Side-chain edits to a minibinder against a bacterial cAMP-binding domain

The target is a bacterial cAMP-binding domain, of the kind found in CRP and in regulatory subunits of cAMP-dependent protein kinases.

Target sequence: MKDRLKEFLTKLDTFSYSEVNAIVDATSVKHFKKGTVLLKEGQICRSCYYVLDGCIRQYQLKNGTEKTTTFFTEGQAAVLYTSYMEGTPSEYYLSCVEDAVLTCGTYEEEQKLHDQFPKLKYLVNTLMTQDFIVLQKRLSSMINQTPEERYLNILNSQPELLQKVPLHHLAGYIGVTPESFSRIRKRLTDKLNIEAI

Starting binder, 86 residues: MRRFLRRLIRRARRLIRRAKANGKNGPEAIVEVLEEVLSDDGPPPPSFDPSDDLGAFFMVLEAFEAALENGGDLDALLEALDRLAR

Co-folded model of the target and the binder:
């Protein structure tokens, strides 16, 4: 489990070997099976989960139907910030779309870890800024983009979702049927192959 | 963080009132308010204790997300911001 965190920190080449080992020793890392529900609507989000491997889905139940609002992949934090920081009930579910390796930390544990390792705090702030930009773009796209444009956003910004996430969740995420999703993918794949020539 | 969060909420409330006065309401108006809230202040510069400031931005974004998911109008956004302000 902690080998994934060690690999992640080593790849960044900003930490010495001793710093990597110290951070890894101080950090809780867990494996979760596909389908594990990390957080239910109405529960307080007590942990921030950084994704070292796998994919987490954020969703709501509306009239008994799941509506996916976002996905989290490697290097992203799966957390409901208002619930996590204010101790209020979550309005969303978080679950594993595939097996996942996550760091796990309460707000207090994360603050202590950041106080102990300033370089880690800087990294986390950089990653949070990237996550903020992704979320902002997603919210802006909800009303201004066609399903094809939303598919292109996945391809350009989070292409790993196409490999990690079952087709029916992806289709629901961009607001189409699975059949329409397949047609969009085929159409755009044909365009990209032509342009690559 | 609470001071910065309150500033973001107050600004969002002013922008909502202007949008309503101009006859705007609905998901487009919500996104316009979001873009204006972010354009004047933007994300804060990174610092060694910026989790409070970034957290405030994320909590405000979550309120906008809730509004878009739960009615898609400026009254839904005001309700989400009111819950956040408590």
């Amino acid at each position: 489990m902690k080998d994934r965190l060690k690999e992640f920190l080593t790849k960044l080449d900003t930490f010495s070997y001793s710093e990597v080992n110290a951070i890894v020793d101080a950090t809780s890392v867990k494996h979760f099976k596909k389908g594990t529900v990390l957080l239910k609507e109405g529960q307080i989000c007590r942990s921030c989960y950084y994704v070292l491997d796998g994919c987490i889905r954020q969703y709501q139940l509306k009239n008994g139907t799941e509506k996916t609002t976002t996905f989290f992949t490697e290097g992203q934090a799966a957390v409901l910030y208002t619930s996590y920081m204010e101790g209020t009930p979550s309005e969303y579910y978080l679950s594993c779309v595939e097996d996942a390796v996550l760091t796990c930390g309460t707000y207090e544990e994360e603050q202590k870890l950041h106080d102990q390792f300033p370089k880690l705090k800087y990294l986390v702030n950089t990653l949070m800024t990237q996550d903020f930009i992704v979320l902002q773009k997603r919210l802006s796209s909800m009303i201004n983009q066609t399903p094809e444009e939303r598919y292109l956003n996945i391809l350009n910004s989070q292409p790993e979702l196409l490999q990690k996430v079952p087709l029916h969740h992806l289709a629901g995420y961009i607001g189409v049927t699975p059949e329409s999703f397949s047609r969009i993918r085929k159409r755009l794949t044909d365009k990209l192959n032509i342009e690559a020539i | 963080m609470r001071r910065f969060l309150r500033r973001l909420i107050r600004r969002a409330r002013r922008l909502i009132r202007r949008a309503k006065a101009n006859g705007k309401n609905g998901p487009e108006a919500i996104v316009e308010v979001l873009e204006e809230v972010l354009s004047d202040d933007g994300p804060p510069p990174p610092s060694f204790d910026p989790s409070d400031d970034l957290g405030a931005f994320f909590m405000v974004l979550e309120a906008f997300e809730a509004a878009l998911e739960n009615g898609g109008d400026l009254d839904a956004l005001l309700e989400a911001l009111d819950r956040l302000a408590r």

The site combines a helical stretch of the target, bearing Met128, Phe132, Leu135, Leu139, Met142 and Ile143, with a patch around Tyr81 and Thr82 and strands carrying Gln58, Lys62 and Thr69. The binder meets it chiefly through its second and third helices. All structures and outcomes here are computed, and no statement about binding has been tested by experiment. Each trial edits the incumbent, the best design so far, and is compared with it.

Trial 1 puts phenylalanine in place of Glu69, in the binder's third helix, and predicted binding is greatly improved. The glutamate forms salt bridges with the target's Lys62 and Lys67. The phenylalanine keeps a backbone hydrogen bond to Lys62 and lies against the target's Thr69 and Met142. Covering this partly nonpolar surface appears to be worth more than the salt bridges, even though binder Glu65 also loses its pairing with target Arg138. The edit is carried forward.

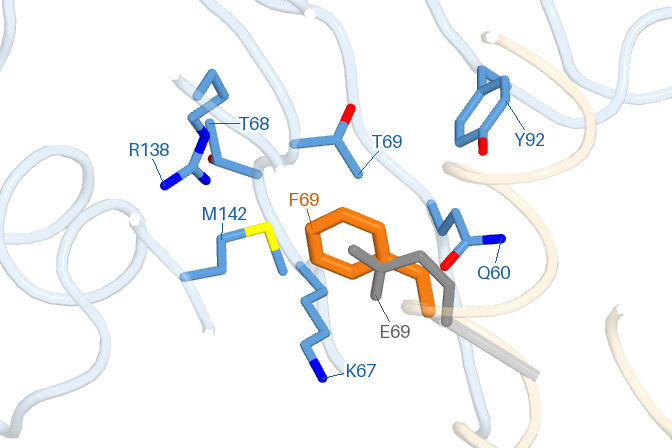
Phenylalanine in place of Glu69 near target Lys67, Thr69 and Met142, with the old side chain gray, the new one orange and target residues blue. Dashes in these pictures mark polar contacts in a single prediction; the text goes by what most predictions agree on, which may be fewer bonds.

Trial 2 introduces leucine in place of Phe57, glutamate in place of Phe58 and alanine in place of Glu65, all in the third helix. Predicted binding is sharply reduced. Leu57 still meets the target's Phe132, but Glu58 loses the ring's contacts with Met128 and Asp131, and Ala65 cannot hydrogen-bond to target Gln58 and Thr70. A charge in largely nonpolar surroundings is a plausible cause, though no edit is isolated.

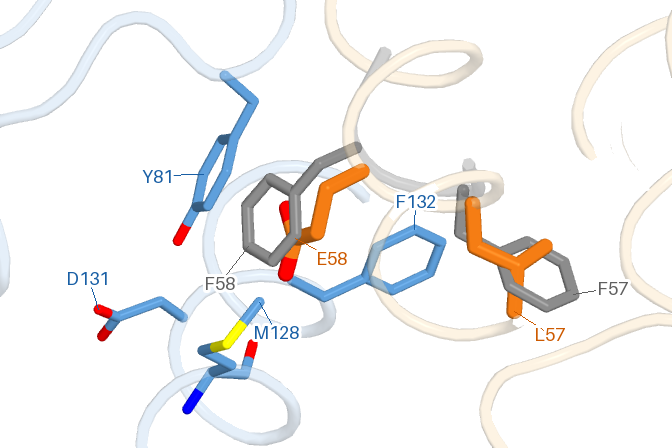
Glutamate in place of Phe58 and leucine in place of Phe57, with target Tyr81, Met128, Asp131 and Phe132.

With serine in place of Leu54, early in the third helix, trial 3 reduces predicted binding. The leucine rests on the target's Met128, whereas the small, polar serine finds no lasting partner. Binder Phe48 picks up contact with Met128, apparently without making up the loss.

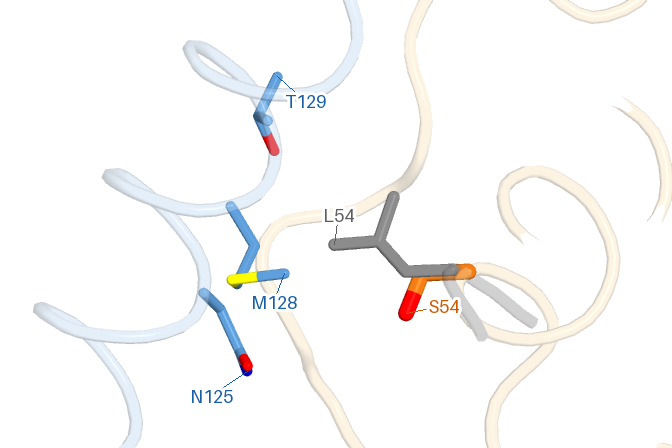
Serine in place of Leu54, with target Asn125, Met128 and Thr129.

Trial 4 pairs isoleucine in place of Phe48, in the loop before the third helix, with phenylalanine in place of Ala66, within that helix. Predicted binding is improved. Phe48 only grazes the target's Asn125, while Ile48 settles against Pro118; Phe66 leans on target Glu91, which alanine scarcely reaches. Either new contact could account for the gain, and both edits enter the incumbent.

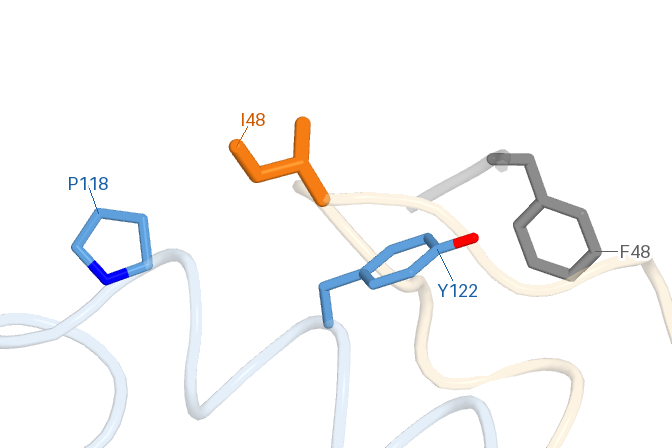
Isoleucine in place of Phe48 near target Pro118 and Tyr122, with the old binder laid onto the new pose.

In trial 5, asparagine in place of Glu65, tyrosine in place of loop residue Asn70 and tyrosine in place of fourth-helix Leu84 leave predicted binding much reduced. The shorter Asn65 loses the hydrogen bond to target Gln58, and Tyr70 merely touches target Lys62, where asparagine bonds to both it and Gln60. Tyr84 gains a hydrogen bond to the target's Thr82, but the polar losses along the strands may outweigh it.

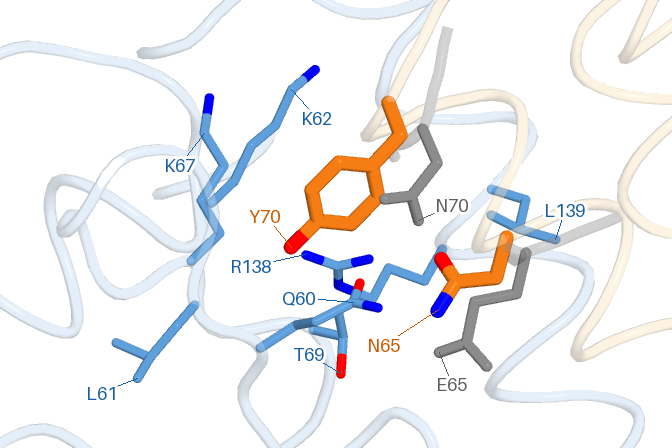
Asparagine in place of Glu65 and tyrosine in place of Asn70, with target Gln60, Lys62, Arg138 and Leu139.

Trial 6 places threonine at Met59 in the third helix, and predicted binding is reduced. Methionine spans the target's Thr82 and Glu86, while threonine reaches only Thr82, suggesting that length matters here.

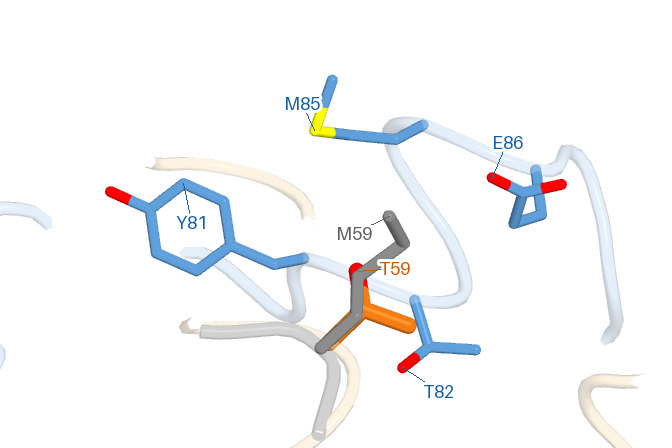
Threonine in place of Met59, with target Tyr81, Thr82, Met85 and Glu86.

Leucine in place of both Phe58 and Glu62, in trial 7, greatly reduces predicted binding. The variant cannot be placed on the target with confidence, so its contacts are unknown. In the incumbent, Phe58 sits among the target's Tyr81, Met128, Asp131 and Phe132, and Glu62, a helical turn away, hydrogen-bonds to Thr82 and the backbone of Tyr81 and Thr82. A leucine side chain cannot make those bonds, a likely cost that cannot be separated from the loss of the ring.

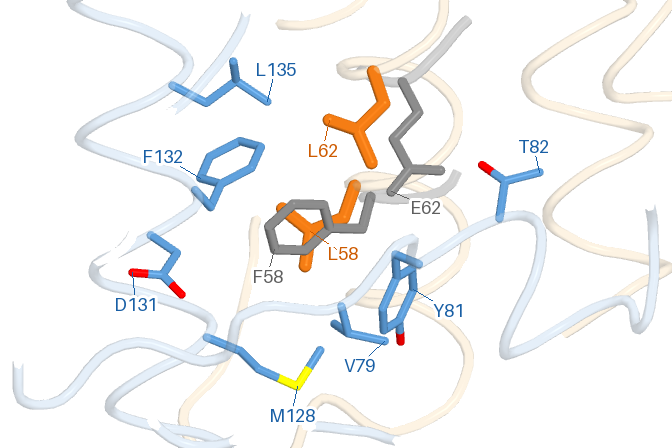
Leucine in place of Phe58 and Glu62, with target Tyr81, Thr82, Met128 and Phe132.

Trial 8 tests threonine in place of Ser51, near the start of the third helix, and predicted binding is essentially unchanged. Unlike the serine, threonine hydrogen-bonds to the target's Asn125. Binder Pro50 loses touch with Asn125 and Pro46 with target Tyr122, perhaps cancelling the gain. The incumbent stands.

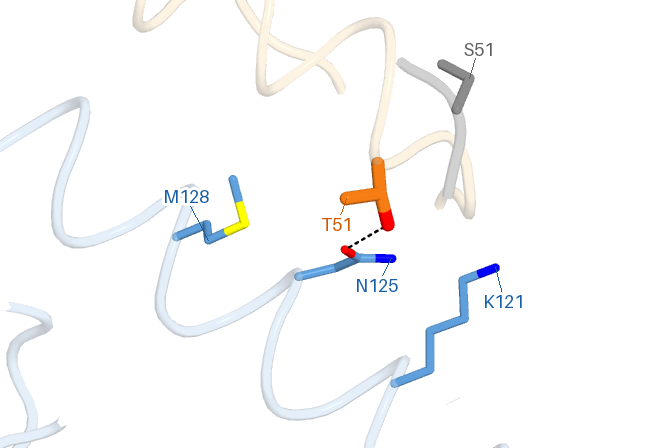
Threonine in place of Ser51, with target Lys121, Asn125 and Met128.

Glutamine in place of Glu65, in trial 9, also leaves predicted binding about the same and is not adopted. It keeps the hydrogen bond to target Gln58 and the contact with Leu139, and adds a bond to target Thr70. Reach and hydrogen bonding seem to matter more here than charge.

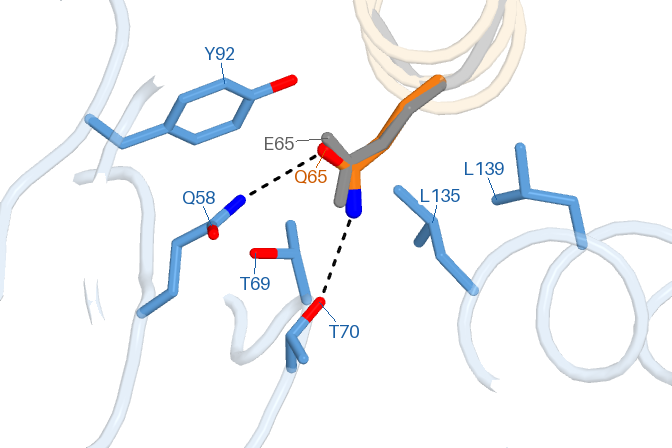
Glutamine in place of Glu65, with target Gln58, Thr70 and Leu139.

Trial 10 edits the second helix, with phenylalanine in place of Val31 and arginine in place of Leu38, and predicted binding is reduced. Phe31 keeps the target's Ser140 and Ile143 and extends to Asn144, but binder Pro27 and Glu28 lose Ile143, possibly pushed away by the ring. Arg38 retains target Gln136 but gives up the hydrophobic contact with Phe132. Either edit could be responsible.

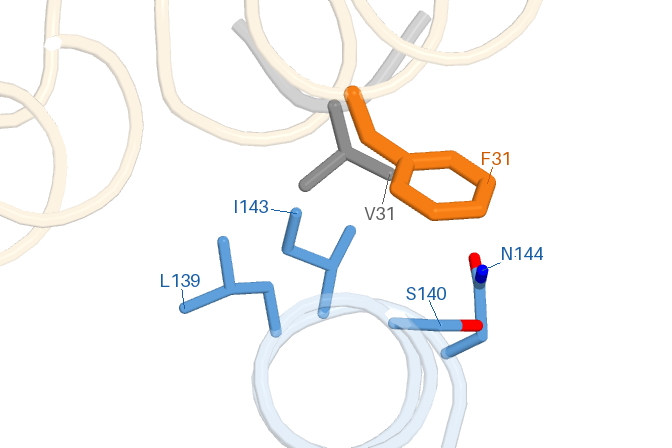
Phenylalanine in place of Val31, with target Ser140, Ile143 and Asn144.

Methionine in place of Asn70 and glutamine in place of fourth-helix Arg83 reduce predicted binding in trial 11. Methionine touches the target's Lys62 without replacing the hydrogen bonds to it and Gln60, and neutral glutamine forfeits the salt bridge to target Glu91. Both polar losses may contribute.

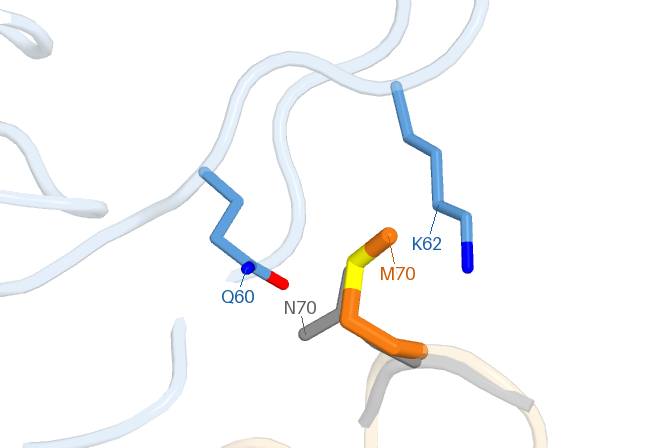
Methionine in place of Asn70, with target Gln60 and Lys62.

Trial 12 puts serine in place of Phe69, and predicted binding is reduced. The ring's contacts with target Lys67, Thr69 and Met142 give way to glancing ones, and the backbone bond to Lys62 goes. Binder Glu65 regains its salt bridge with target Arg138, but, as in trial 1, the large nonpolar side chain appears more valuable.

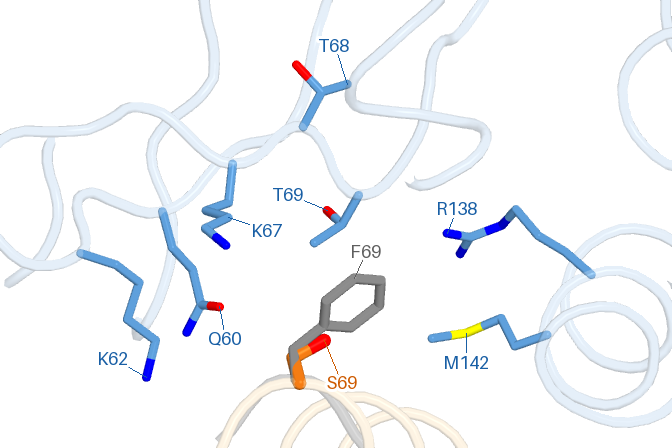
Serine in place of Phe69, with target Lys62, Lys67, Thr69 and Met142.

Trial 13 combines isoleucine in place of loop residue Pro46, tryptophan in place of Leu54 and glutamine in place of Asn70. Together they reduce predicted binding. Trp54 keeps the target's Met128 and adds Thr129, but Ile46 loses Asn125, and Gln70 retains only a backbone hydrogen bond to target Lys62, dropping Gln60. The tryptophan's own effect remains unknown.

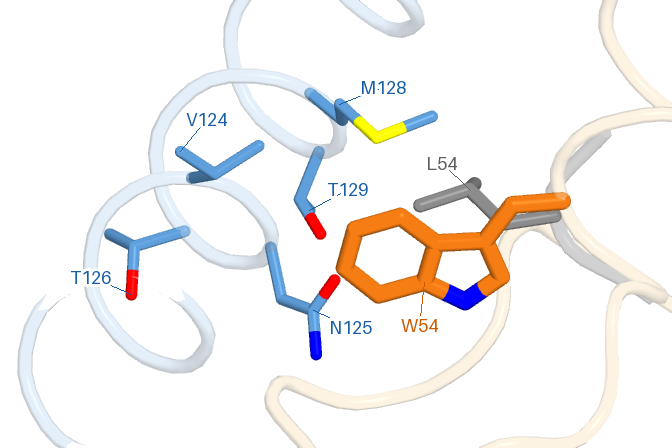
Tryptophan in place of Leu54, with target Asn125, Met128 and Thr129.

Isoleucine in place of Glu65 reduces predicted binding in trial 14. It lies against the target's Leu135 as well as Leu139, but cannot hydrogen-bond to Gln58, and binder Leu61 loses target Gln136. Set beside the tolerated glutamine, this suggests that extra hydrophobic contact does not replace the polar link.

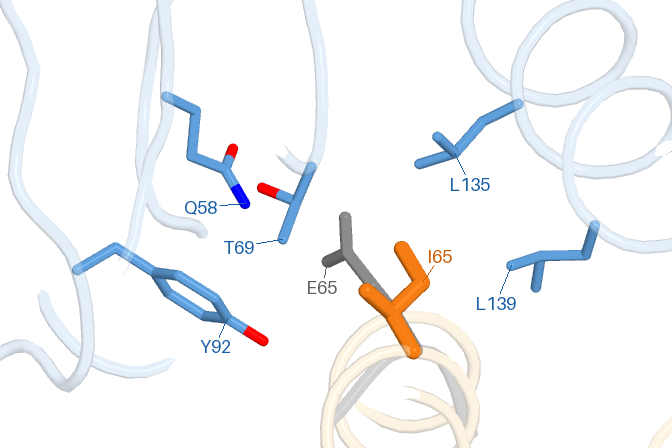
Isoleucine in place of Glu65, with target Gln58, Leu135 and Leu139.

In trial 15, alanine in place of Leu38 and methionine in place of Phe58 leave predicted binding about unchanged. Ala38 keeps the target's Phe132 but loses Gln136, which binder Leu34 takes up. Met58 holds target Tyr81 and Phe132 while releasing Met128 and Asp131. Glutamate keeps those same partners in trial 2, so nonpolar character may be the difference, although the accompanying edits differ. Neither edit is retained.

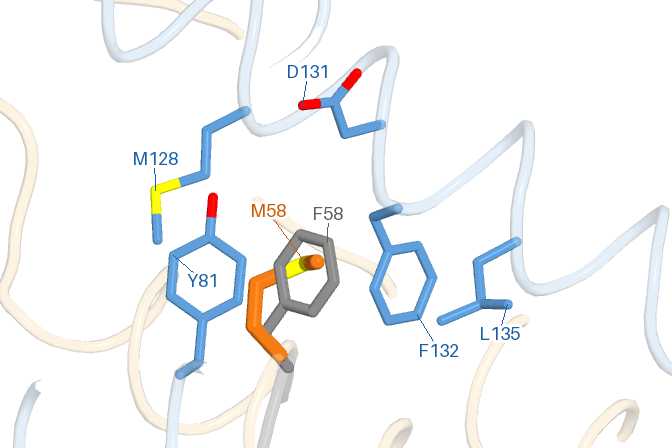
Methionine in place of Phe58, with target Tyr81, Met128, Asp131 and Phe132.

Trial 16 brings arginine in place of Leu38, tyrosine in place of Glu65 and lysine in place of Leu84, and predicted binding is severely reduced. No reliable bound arrangement emerges, so contacts cannot explain the result. The edits replace side chains that meet the target's Phe132, Gln58 and, faintly, Thr82, and the added charge or bulk may be hard to accommodate.

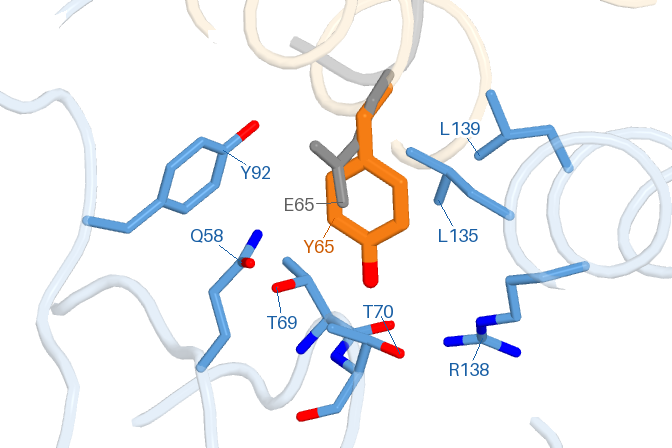
Tyrosine in place of Glu65 near target Gln58, Tyr92 and Leu139, with the variant laid onto the earlier design's pose.

With methionine in place of Ile48 and phenylalanine in place of Glu65, trial 17 reduces predicted binding. Met48 adds the target's Tyr122 to Pro118, and Phe65 lies against Leu135, Arg138 and Leu139. However, the hydrogen bond to target Gln58 disappears and binder Leu61 loses Leu139. The pattern resembles trial 14, though Met48 may share responsibility.

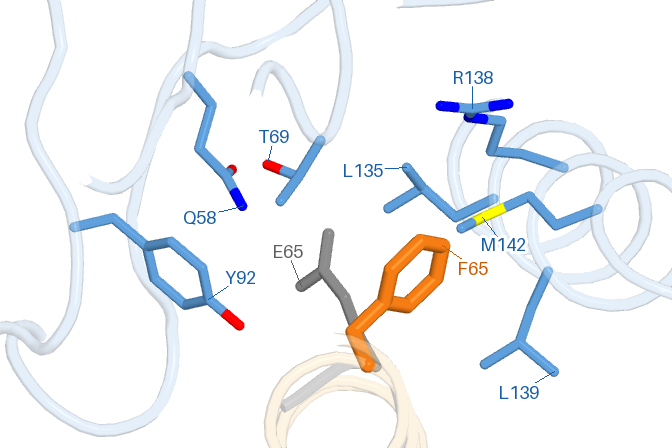
Phenylalanine in place of Glu65, with target Gln58, Leu135, Arg138 and Leu139.

Trial 18 sets serine in place of Pro50, threonine in place of Ser51 and histidine in place of Phe57, all in the third helix. Predicted binding is improved. Ser50 gives up most of the proline's contact with target Lys121 and Asn125, Thr51 hydrogen-bonds to Asn125, and His57 keeps Phe132. Binder Ile48 gains a backbone hydrogen bond to Lys121, and Leu54 reaches Asn125. Since Thr51 alone makes little difference, the gain presumably needs another of these edits; removing proline may let the neighboring loop settle differently. All three are kept.

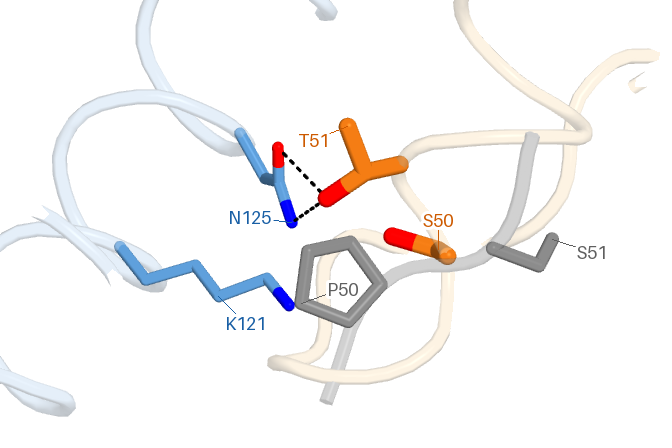
Serine in place of Pro50 and threonine in place of Ser51, with target Lys121 and Asn125.

This design is the best overall, with a confidently modelled interface and predicted binding greatly improved over the start. It carries Ile48, Ser50, Thr51, His57, Phe66 and Phe69.

Final sequence: MRRFLRRLIRRARRLIRRAKANGKNGPEAIVEVLEEVLSDDGPPPPSIDSTDDLGAHFMVLEAFEFALFNGGDLDALLEALDRLAR

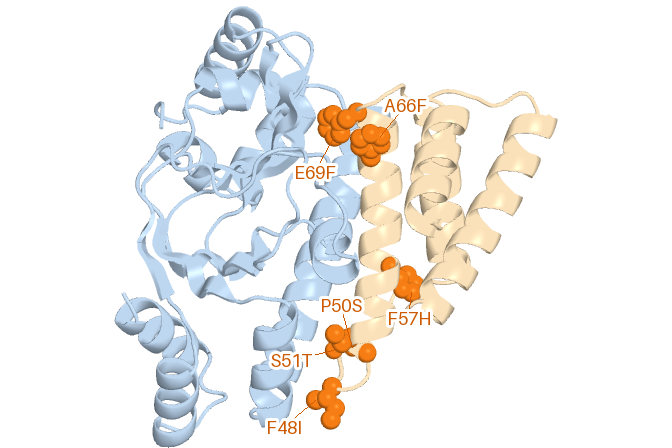
The final complex, with the target pale blue, the binder pale orange and side chains that differ from the start as orange spheres.

The predictions favor a binder whose third helix carries the interface. They favor a large hydrophobic residue at binder position 69 against target Thr69 and Met142, leucine at 54 against Met128, and a long side chain at 59 across Thr82 and Glu86. Binder position 58, between target Tyr81 and Phe132, appears to accept phenylalanine or methionine, and position 65 suits glutamate or glutamine reaching target Gln58. On evidence from combined edits, they also favor keeping the binder's Glu62 for target Tyr81 and Thr82 and its Asn70 for Gln60 and Lys62, along with the groups introduced at 48 and 66 and at 50, 51 and 57. They disfavor small polar residues at 54, 59 and 69, trading the hydrogen bond at 65 for hydrophobic bulk and, less certainly, charge at 38 or 58 beside the target's Phe132.